Mutations in a nanobody designed against the thioesterase YbgC

The target was the acyl-CoA thioester hydrolase YbgC from Pseudomonadota: MSRSDYRFSFPLRVRYSEIDGQGVVFNAHYLTYYDTAITEYLRALGFSYQTMPEETGTDFHLVRSLVEYKAPIRFDDEIDCCCRTGRIGRSSIQFLLGVYPKGGETLLATGEIVWVNTDQTTRKTVPVPAGLVRRIEAFEQRALQDG

The starting nanobody, numbered sequentially along its chain, was: QVQLVESGGGLVQAGDSLRLSCAASGRTSNIVLLGWFRQALGKEREFVAVINTIPDRAYYTDSVKGRFTISRDNAKNTVYLQMNSLKPEDTAVYYCARSKKLSAVPSTWLRLMNYWGQGTQVTVSS

Predicted starting complex, target first:
């Protein structure tokens, strides 16, 4: 997986509060980076999941997080958290994350985040909104919902 | 693979209007950002007006909001910048640009641009 596989990036600068006793980003903060990147990815495609529950009666829930740590990230580093969609199921979206230095190609971390859409009242799984599927597939230039 | 050609620049008076055009040729199906940047003498190139093609949404730098309008004609593969109420501060070389990549932060869009036009001079005299 190379940086060229990602068409979307969220740039950020690492804060002192994110550093552990070893001088590198504490593992839990990667999940915050990933969640922020996914939020901005969807917003850039014209979708706000903040308003989705009120508009649709459905909401996404996180069901899987995976982080692989490849190289240390330190205070004040400028990094790009890149995001793409891997698969779209009936009710699920798999987001894939790659973390790179600003302007660089060295892989610093990878991620997988899976969301599942559910009805807020019944708590049963429901389809990913068709409008969202269309926007993601247009951006990724791939048919992603086939399983 | 994409060629961009600007036109419509020139010398105008403060308060005048000007319309820039940018015709594109080549493969454009993978473009997700397109628009205009400018560079004034002695300054860094800056974003002016850009369309994100997926939601088809326009973004403007603060200094041009309400005065400039970006639009496009997909059949002609052409992007326009309508510049109204021009000020001397708008004097710059204007570049059209397109990107296959997207970022959450407009300040990073400059470094994402894959294709650039040659630029067209806009000079606004007082």
């Amino acid at each position: 997986m190379s940086r060229s596989d990602y068409r979307f990036s969220f740039p950020l600068r690492v804060r002192y509060s994110e550093i552990d006793g070893q001088g590198v980003v504490f593992n839990a903060h990667y999940l915050t980076y990933y969640d922020t990147a996914i939020t901005e990815y969807l917003r850039a495609l014209g979708f706000s999941y903040q308003t989705m529950p009120e508009e649709t009666g459905t909401d996404f829930h996180l069901v899987r997080s995976l982080v692989e740590y490849k190289a240390p990230i330190r205070f004040d580093d400028e990094i790009d958290c890149c995001c793409r969609t891997g698969r779209i199921g009936r009710s699920s979206i798999q987001f894939l994350l790659g973390v790179y230095p600003k302007g660089g190609e060295t892989l610093l971390a990878t991620g997988e985040i899976v969301w599942v859409n559910t009805d807020q009242t019944t708590r049963k799984t429901v389809p990913v909104p068709a409008g969202l599927v269309r926007r993601i597939e247009a951006f990724e230039q791939r048919a992603l919902q086939d399983g | 693979q994409v060629q961009l050609v600007e036109s419509g620049g020139g010398l105008v008076q403060a308060g005048d209007s000007l319309r820039l055009s940018c015709a594109a040729s080549g493969r454009t199906s993978n473009i997700v950002l397109l628009g205009w940047f400018r560079q004034a003498l002695g300054k860094e190139r800056e974003f002016v007006a850009v369309i994100n093609t997926i939601p088809d949404r326009a973004y403007y730098t603060d200094s041009v909001k309400g005065r400039f309008t970006i639009s496009r004609d997909n059949a002609k593969n052409t992007v326009y910048l309508q510049m109204n109420s021009l000020k001397p501060e708008d004097t710059a070389v204007y570049y059209c640009a397109r990107s296959k990549k997207l970022s959450a932060v407009p300040s990073t869009w400059l470094r994402l641009m894959n294709y650039w036009g040659q630029g067209t001079q806009v000079t606004v005299s007082s």

All structures and effects on binding described here came from computation, and none was measured in an experiment.

Round 1 put arginine in place of Ser103 in the nanobody's CDR3. Computed binding went down sharply, and the starting design remained the parent, the best design so far. The serine had only grazed Phe8, Ser9 and Pro11 on a strand of the target. The variant could not be positioned reliably, so its contacts were unknown, but a long, charged side chain may have been hard to fit so near the strand.

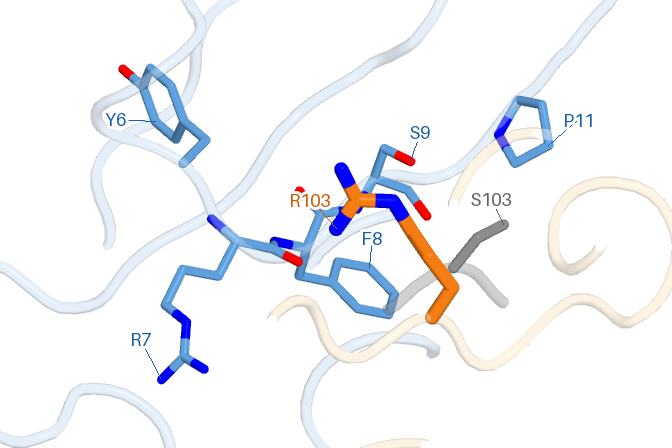
Arginine in place of Ser103, laid onto the parent's pose near target Phe8, Ser9 and Pro11, with the old side chain gray, the new one orange and target residues blue. The close-ups each come from a single predicted structure, whose polar contacts are dashed; the text counts only contacts that most of the models share.

Round 2 introduced glutamate in place of both Ile54 and Pro55 in CDR2. Predicted binding was essentially unchanged, and the parent was kept. Ile54 had rested against target Leu45, Arg135, Ala138 and Phe139, of which Glu54 retained Leu45 and Phe139. Pro55 had lain against target Leu45 and Gly46, whereas Glu55 only brushed Arg43, Ala44 and Gly46. Neither acid formed a salt bridge with the nearby arginines.

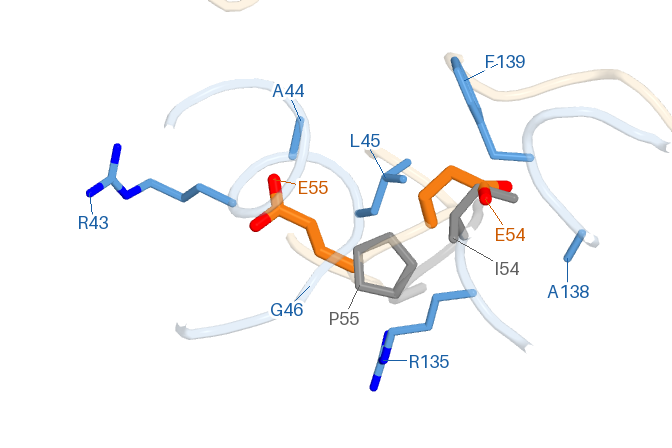
Glutamates in place of Ile54 and Pro55, with target Arg43 to Gly46, Arg135, Ala138 and Phe139.

In round 3, leucine in place of Ile54 left predicted affinity about the same and was not adopted. The leucine held on to target Leu45 and Phe139 but no longer reached Arg135 or Ala138, and the nanobody's Lys101 lost its contact with target Arg7. These lost contacts appeared to contribute little.

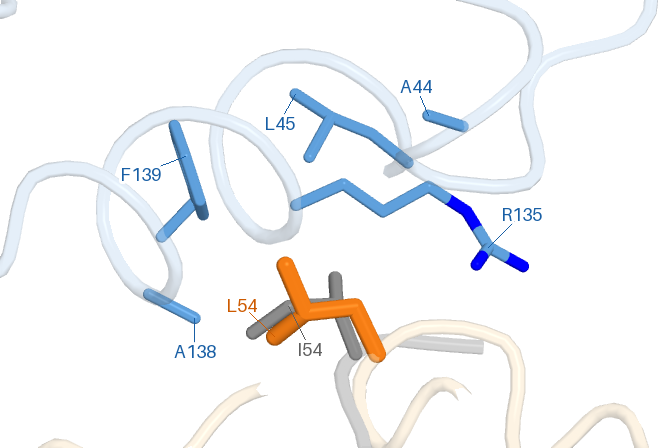
Leucine in place of Ile54, with target Leu45, Arg135, Ala138 and Phe139.

Round 4 tested isoleucine in place of Pro55. Predicted binding was improved, and this variant became the parent. Where the proline had touched target Leu45 and Gly46, the isoleucine touched only Leu45, and the neighboring Ile54 lost its contact with target Ala138. The contacts alone did not account for the gain. A branched hydrophobic side chain may have covered Leu45 better, or removing the proline ring may have relaxed CDR2.

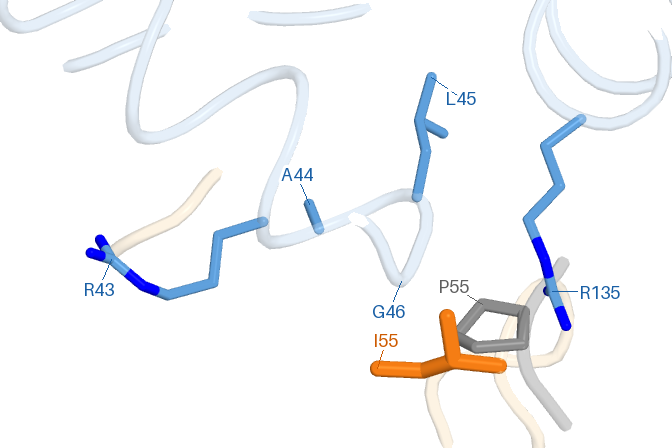
Isoleucine in place of Pro55, with target Arg43, Ala44, Leu45, Gly46 and Arg135.

Round 5 combined phenylalanine in place of Ile54 with leucine in place of Ser103. The pair was computed to be strongly unfavorable and was discarded. The aromatic ring added target Arg135 and Ala138 to the Leu45 and Phe139 contacts of the isoleucine. In this parent, Ser103 formed a hydrogen bond with the backbone of target Ser9, which the leucine exchanged for packing against Ser9 and Pro11. Together with round 1, this suggested that position 103 tolerated bulk poorly, although the phenylalanine could also have contributed.

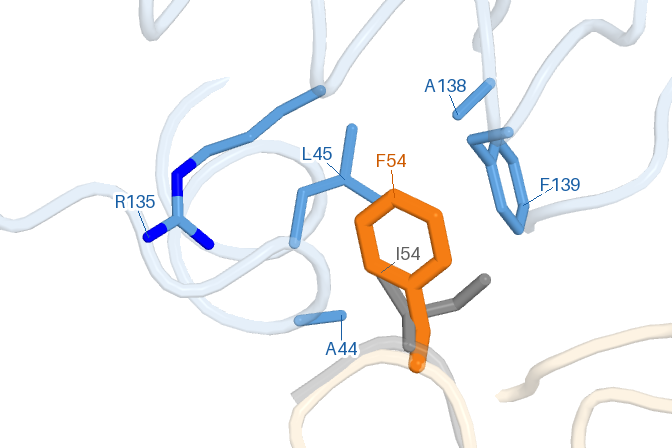
Phenylalanine in place of Ile54, with target Leu45, Arg135, Ala138 and Phe139.

Round 6 paired leucine in place of Ile54 with tyrosine in place of Arg111 in CDR3. Computed binding barely moved, so the parent stayed. Leu54 kept target Phe139 but not Leu45. Arg111 had formed a salt bridge with target Asp80 while lying near the positively charged Arg3, and the tyrosine made no lasting contact. Relief of that repulsion may have offset the lost salt bridge. The hydrogen bond from Ser103 to target Ser9 also disappeared, so that bond did not seem essential in itself.

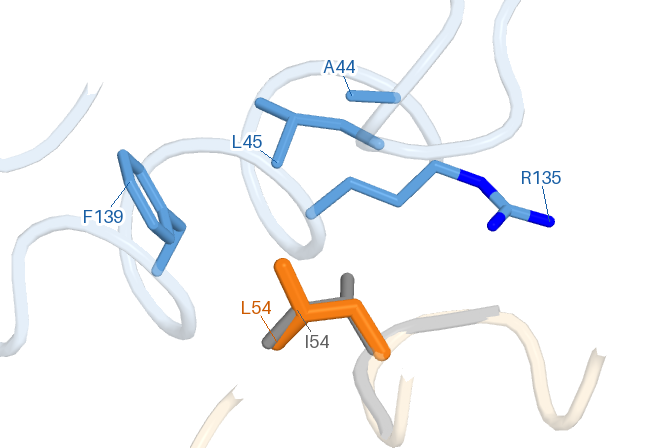
Leucine in place of Ile54, with target Ala44, Leu45, Arg135 and Phe139.

In round 7, proline in place of Ala58 in CDR2 had no clear effect on predicted binding and was not retained. Neither residue made a persistent contact with the target. Proline restricts the backbone, but any stiffening here apparently mattered little to the interface.

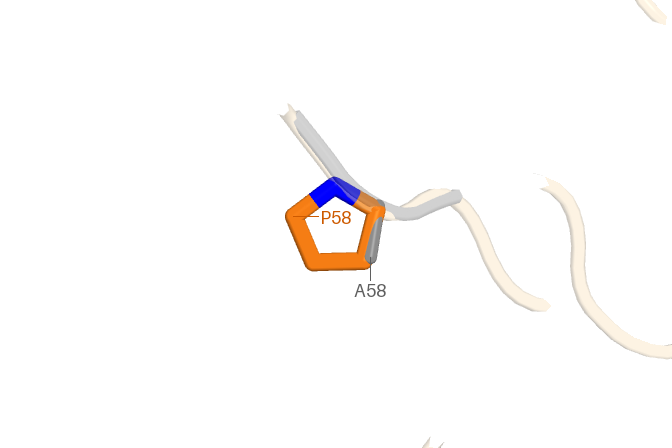
Proline in place of Ala58, with no target residue close enough to be drawn.

Round 8 put asparagine in place of Leu102 in CDR3. Predicted affinity decreased steeply, and the mutation was dropped. The leucine had paired its backbone with those of target Arg7 and Ser9 and set its side chain among Phe8, Ala44 and Phe139. The asparagine still touched both phenylalanines and formed a hydrogen bond with the backbone of Ala44, but the backbone bond to Ser9 was lost. A polar amide was probably a poor substitute in this hydrophobic site, where it would have to shed water with little compensation.

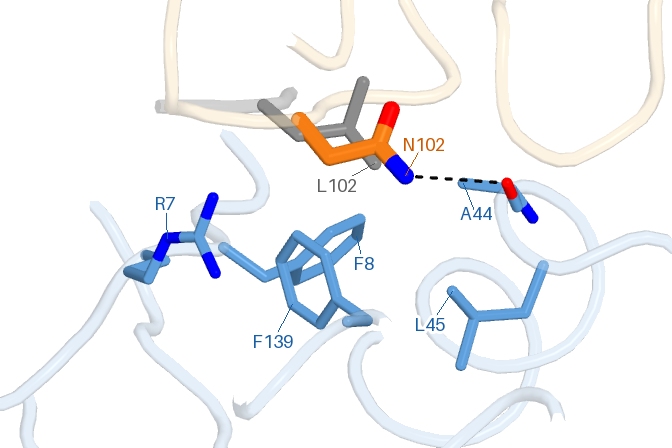
Asparagine in place of Leu102, with target Arg7, Phe8, Ala44, Leu45 and Phe139.

Round 9 tested tyrosine in place of Leu102. This mutation was predicted to diminish binding, though less severely than asparagine, and the leucine was kept. The tyrosine preserved both backbone hydrogen bonds and the contacts with target Phe8 and Ala44, but lost Phe139. The site therefore seemed to select for shape as well as hydrophobicity, with a branched aliphatic side chain fitting better than a large, flat ring.

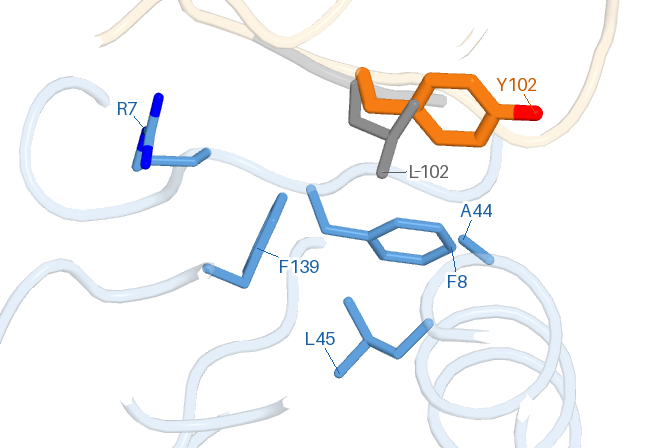
Tyrosine in place of Leu102, with target Arg7, Phe8, Ala44, Leu45 and Phe139.

In round 10, leucine in place of Val32 in CDR1 reduced predicted binding and was set aside. The valine had touched only target Phe139, and the leucine reached Arg7 as well. The nanobody's Asn30 gained a hydrogen bond to target Gln141, while its Lys101 lost contact with Arg7. These changes offered no clear explanation, although the longer side chain may have crowded Arg7, whose backbone was paired with CDR3.

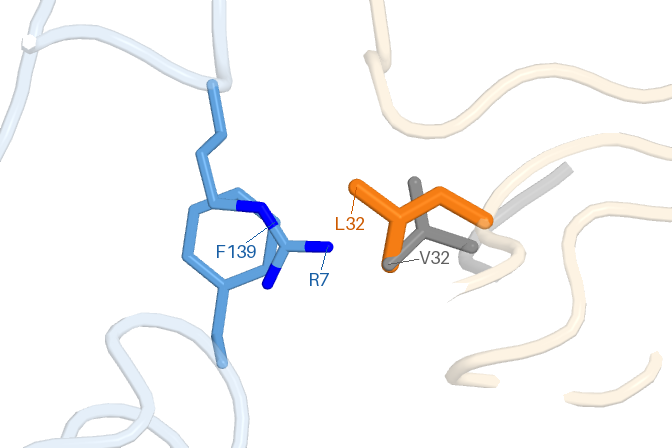
Leucine in place of Val32, with target Arg7 and Phe139.

Round 11 placed leucine alone in place of Ile54, this time beside Ile55. Predicted affinity held steady, and the parent was retained. As in round 6, the leucine stayed against target Phe139 and gave up Leu45. Since this mutation was neutral by itself, the tyrosine at position 111 in that round had probably been close to neutral too.

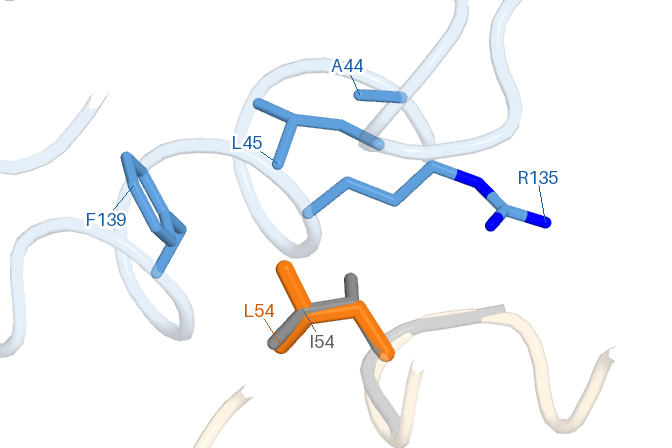
Leucine in place of Ile54, with target Ala44, Leu45, Arg135 and Phe139.

Round 12 combined glycine in place of Asn30 in CDR1 with serine in place of Ala104 in CDR3. Computed binding went up, and the double mutant became the parent. Gly30 kept the hydrogen bond to target Arg7, which ran through the nanobody's backbone and needed no side chain. Ala104 had lain against target Phe8 and Glu40, whereas the serine dropped Phe8 and added a hydrogen bond to its contact with Glu40. Lys101 of the nanobody no longer touched Arg7. A small hydroxyl donor suits a carboxylate, making the new bond a plausible source of the gain, but neither mutation was tested alone.

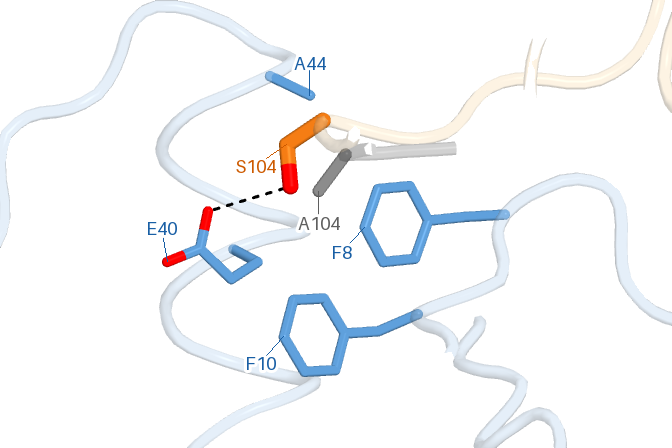
Serine in place of Ala104, with target Phe8, Phe10, Glu40 and Ala44.

Round 13 introduced arginine in place of Ser103 and tryptophan in place of Arg111. Predicted binding was greatly reduced, and neither mutation was carried forward. Arg103 replaced the serine's bond to the backbone of target Ser9 with another hydrogen bond to that residue, touched Pro11 and formed a salt bridge with Asp80, close to the like-charged Arg3. Arg111 had bridged to Asp80 and lain against target Lys102, with Arg3 also nearby, whereas the tryptophan made no stable contact.

The rest of CDR3 was also affected. Ser104 gained a contact with target Phe8 and a backbone bond with Ser9 but lost its hydrogen bond to Glu40, while Val105 and Thr108 came away from target Phe10 and Pro11, respectively. Arginine at 103 had been strongly unfavorable alone in round 1, so it was the likelier cause, perhaps by displacing the loop.

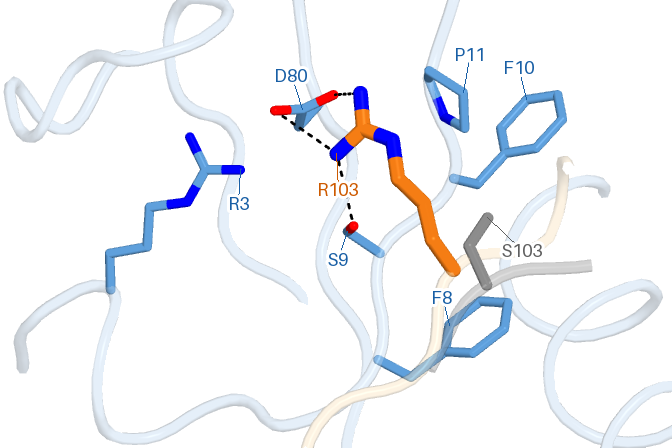
Arginine in place of Ser103, with target Arg3, Phe8, Ser9, Phe10, Pro11 and Asp80.

Round 14 paired asparagine in place of Leu102 with leucine in place of Arg111. Computed binding went down by a wide margin, and the parent stood. The mutations removed both the leucine seated among target Phe8, Ala44 and Phe139 and the arginine that bridged to Asp80. No dependable model of the complex emerged, leaving the new contacts uncertain. Given round 8, the asparagine could have been enough to explain the loss.

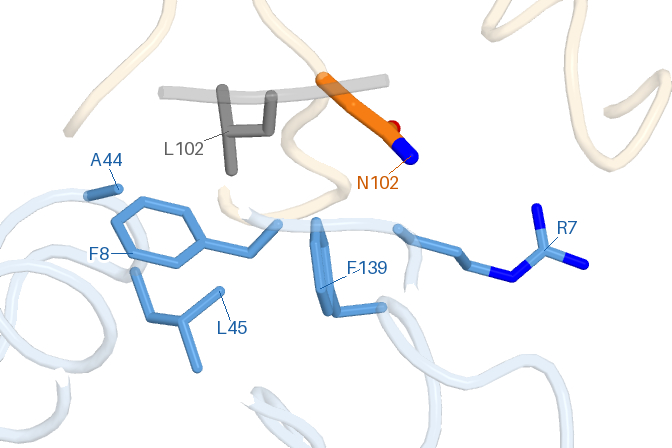
Asparagine in place of Leu102, with target Arg7, Phe8, Ala44, Leu45 and Phe139.

In round 15, arginine in place of Lys100 in CDR3 left predicted binding unchanged and was not kept. Both residues bonded to target Arg7 through their own backbone, so exchanging one positive side chain for another preserved the contact.

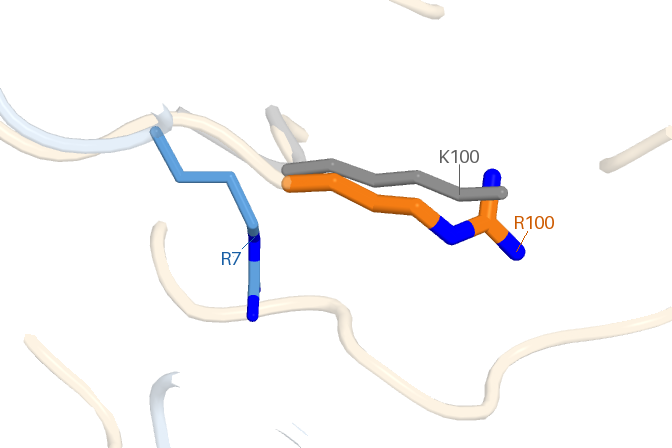
Arginine in place of Lys100, with target Arg7.

Round 16 tested leucine in place of Ile54 together with valine in place of Ile55. The pair was computed to be roughly neutral, and the parent was retained. Leu54 again touched target Phe139 but not Leu45, while the valine maintained the isoleucine's contact with Leu45, suggesting that the smaller branched side chain sufficed. A new hydrogen bond from the nanobody's Ser29 to target Gln141 brought no evident net benefit.

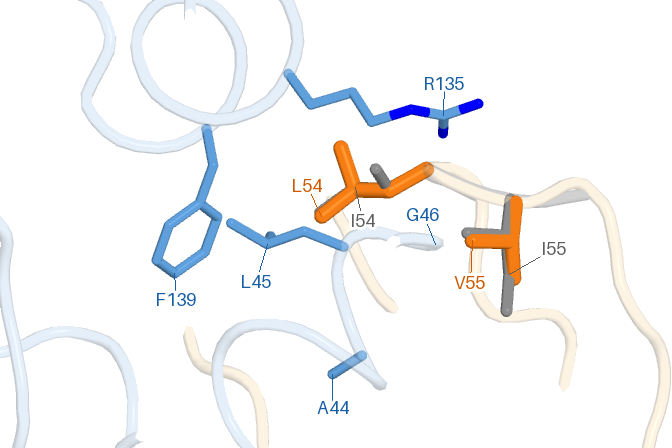
Leucine in place of Ile54 and valine in place of Ile55, with target Ala44, Leu45, Gly46, Arg135 and Phe139.

Round 17 put tryptophan in place of Lys100. Predicted affinity neither rose nor fell appreciably, and the lysine stayed. The backbone hydrogen bond to target Arg7 persisted, and the ring added no contact. Tolerance of both arginine and tryptophan implied that this position contributed mainly through its backbone.

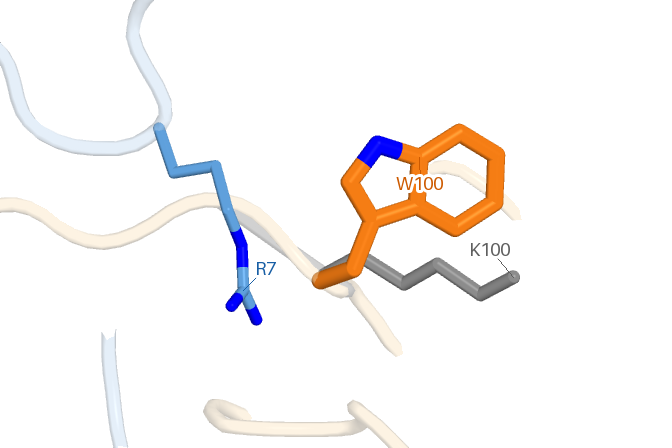
Tryptophan in place of Lys100, with target Arg7.

The best design overall came from round 12 and carried Gly30, Ile55 and Ser104. Its interface was modelled with confidence, and its predicted binding was greatly improved over the starting design. Its sequence was: QVQLVESGGGLVQAGDSLRLSCAASGRTSGIVLLGWFRQALGKEREFVAVINTIIDRAYYTDSVKGRFTISRDNAKNTVYLQMNSLKPEDTAVYYCARSKKLSSVPSTWLRLMNYWGQGTQVTVSS

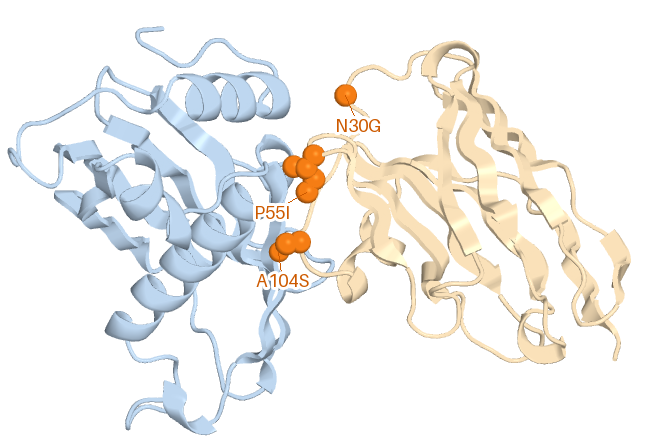
The final complex, with the target pale blue, the nanobody pale orange and the side chains that differ from the start shown as orange spheres.

The predictions favored a binder that laid CDR3 along target residues Arg7 to Pro11, with backbone hydrogen bonds from nanobody positions 30, 100 and 102. They favored leucine at 102, seated among target Phe8, Ala44 and Phe139, and a small serine at 103. Serine at 104, bonded to target Glu40, was favored in combination with glycine at 30. Beside this core, the preferred side chains were a compact valine at 32 against target Phe139 and a branched hydrophobic residue at 55 against Leu45. The nanobody's Asn52, bonded to the backbone of target Ala44, and its Val105 and Thr108, against target Pro11, also belonged to the interface but were never varied.

Nanobody positions 54, 58 and 100 tolerated substitution without predicted gain, and the salt bridge from Arg111 to target Asp80 appeared dispensable in at least one parent. The predictions argued against a polar or aromatic residue at 102, a bulky one at 103 and a longer one at 32, even where these made new contacts.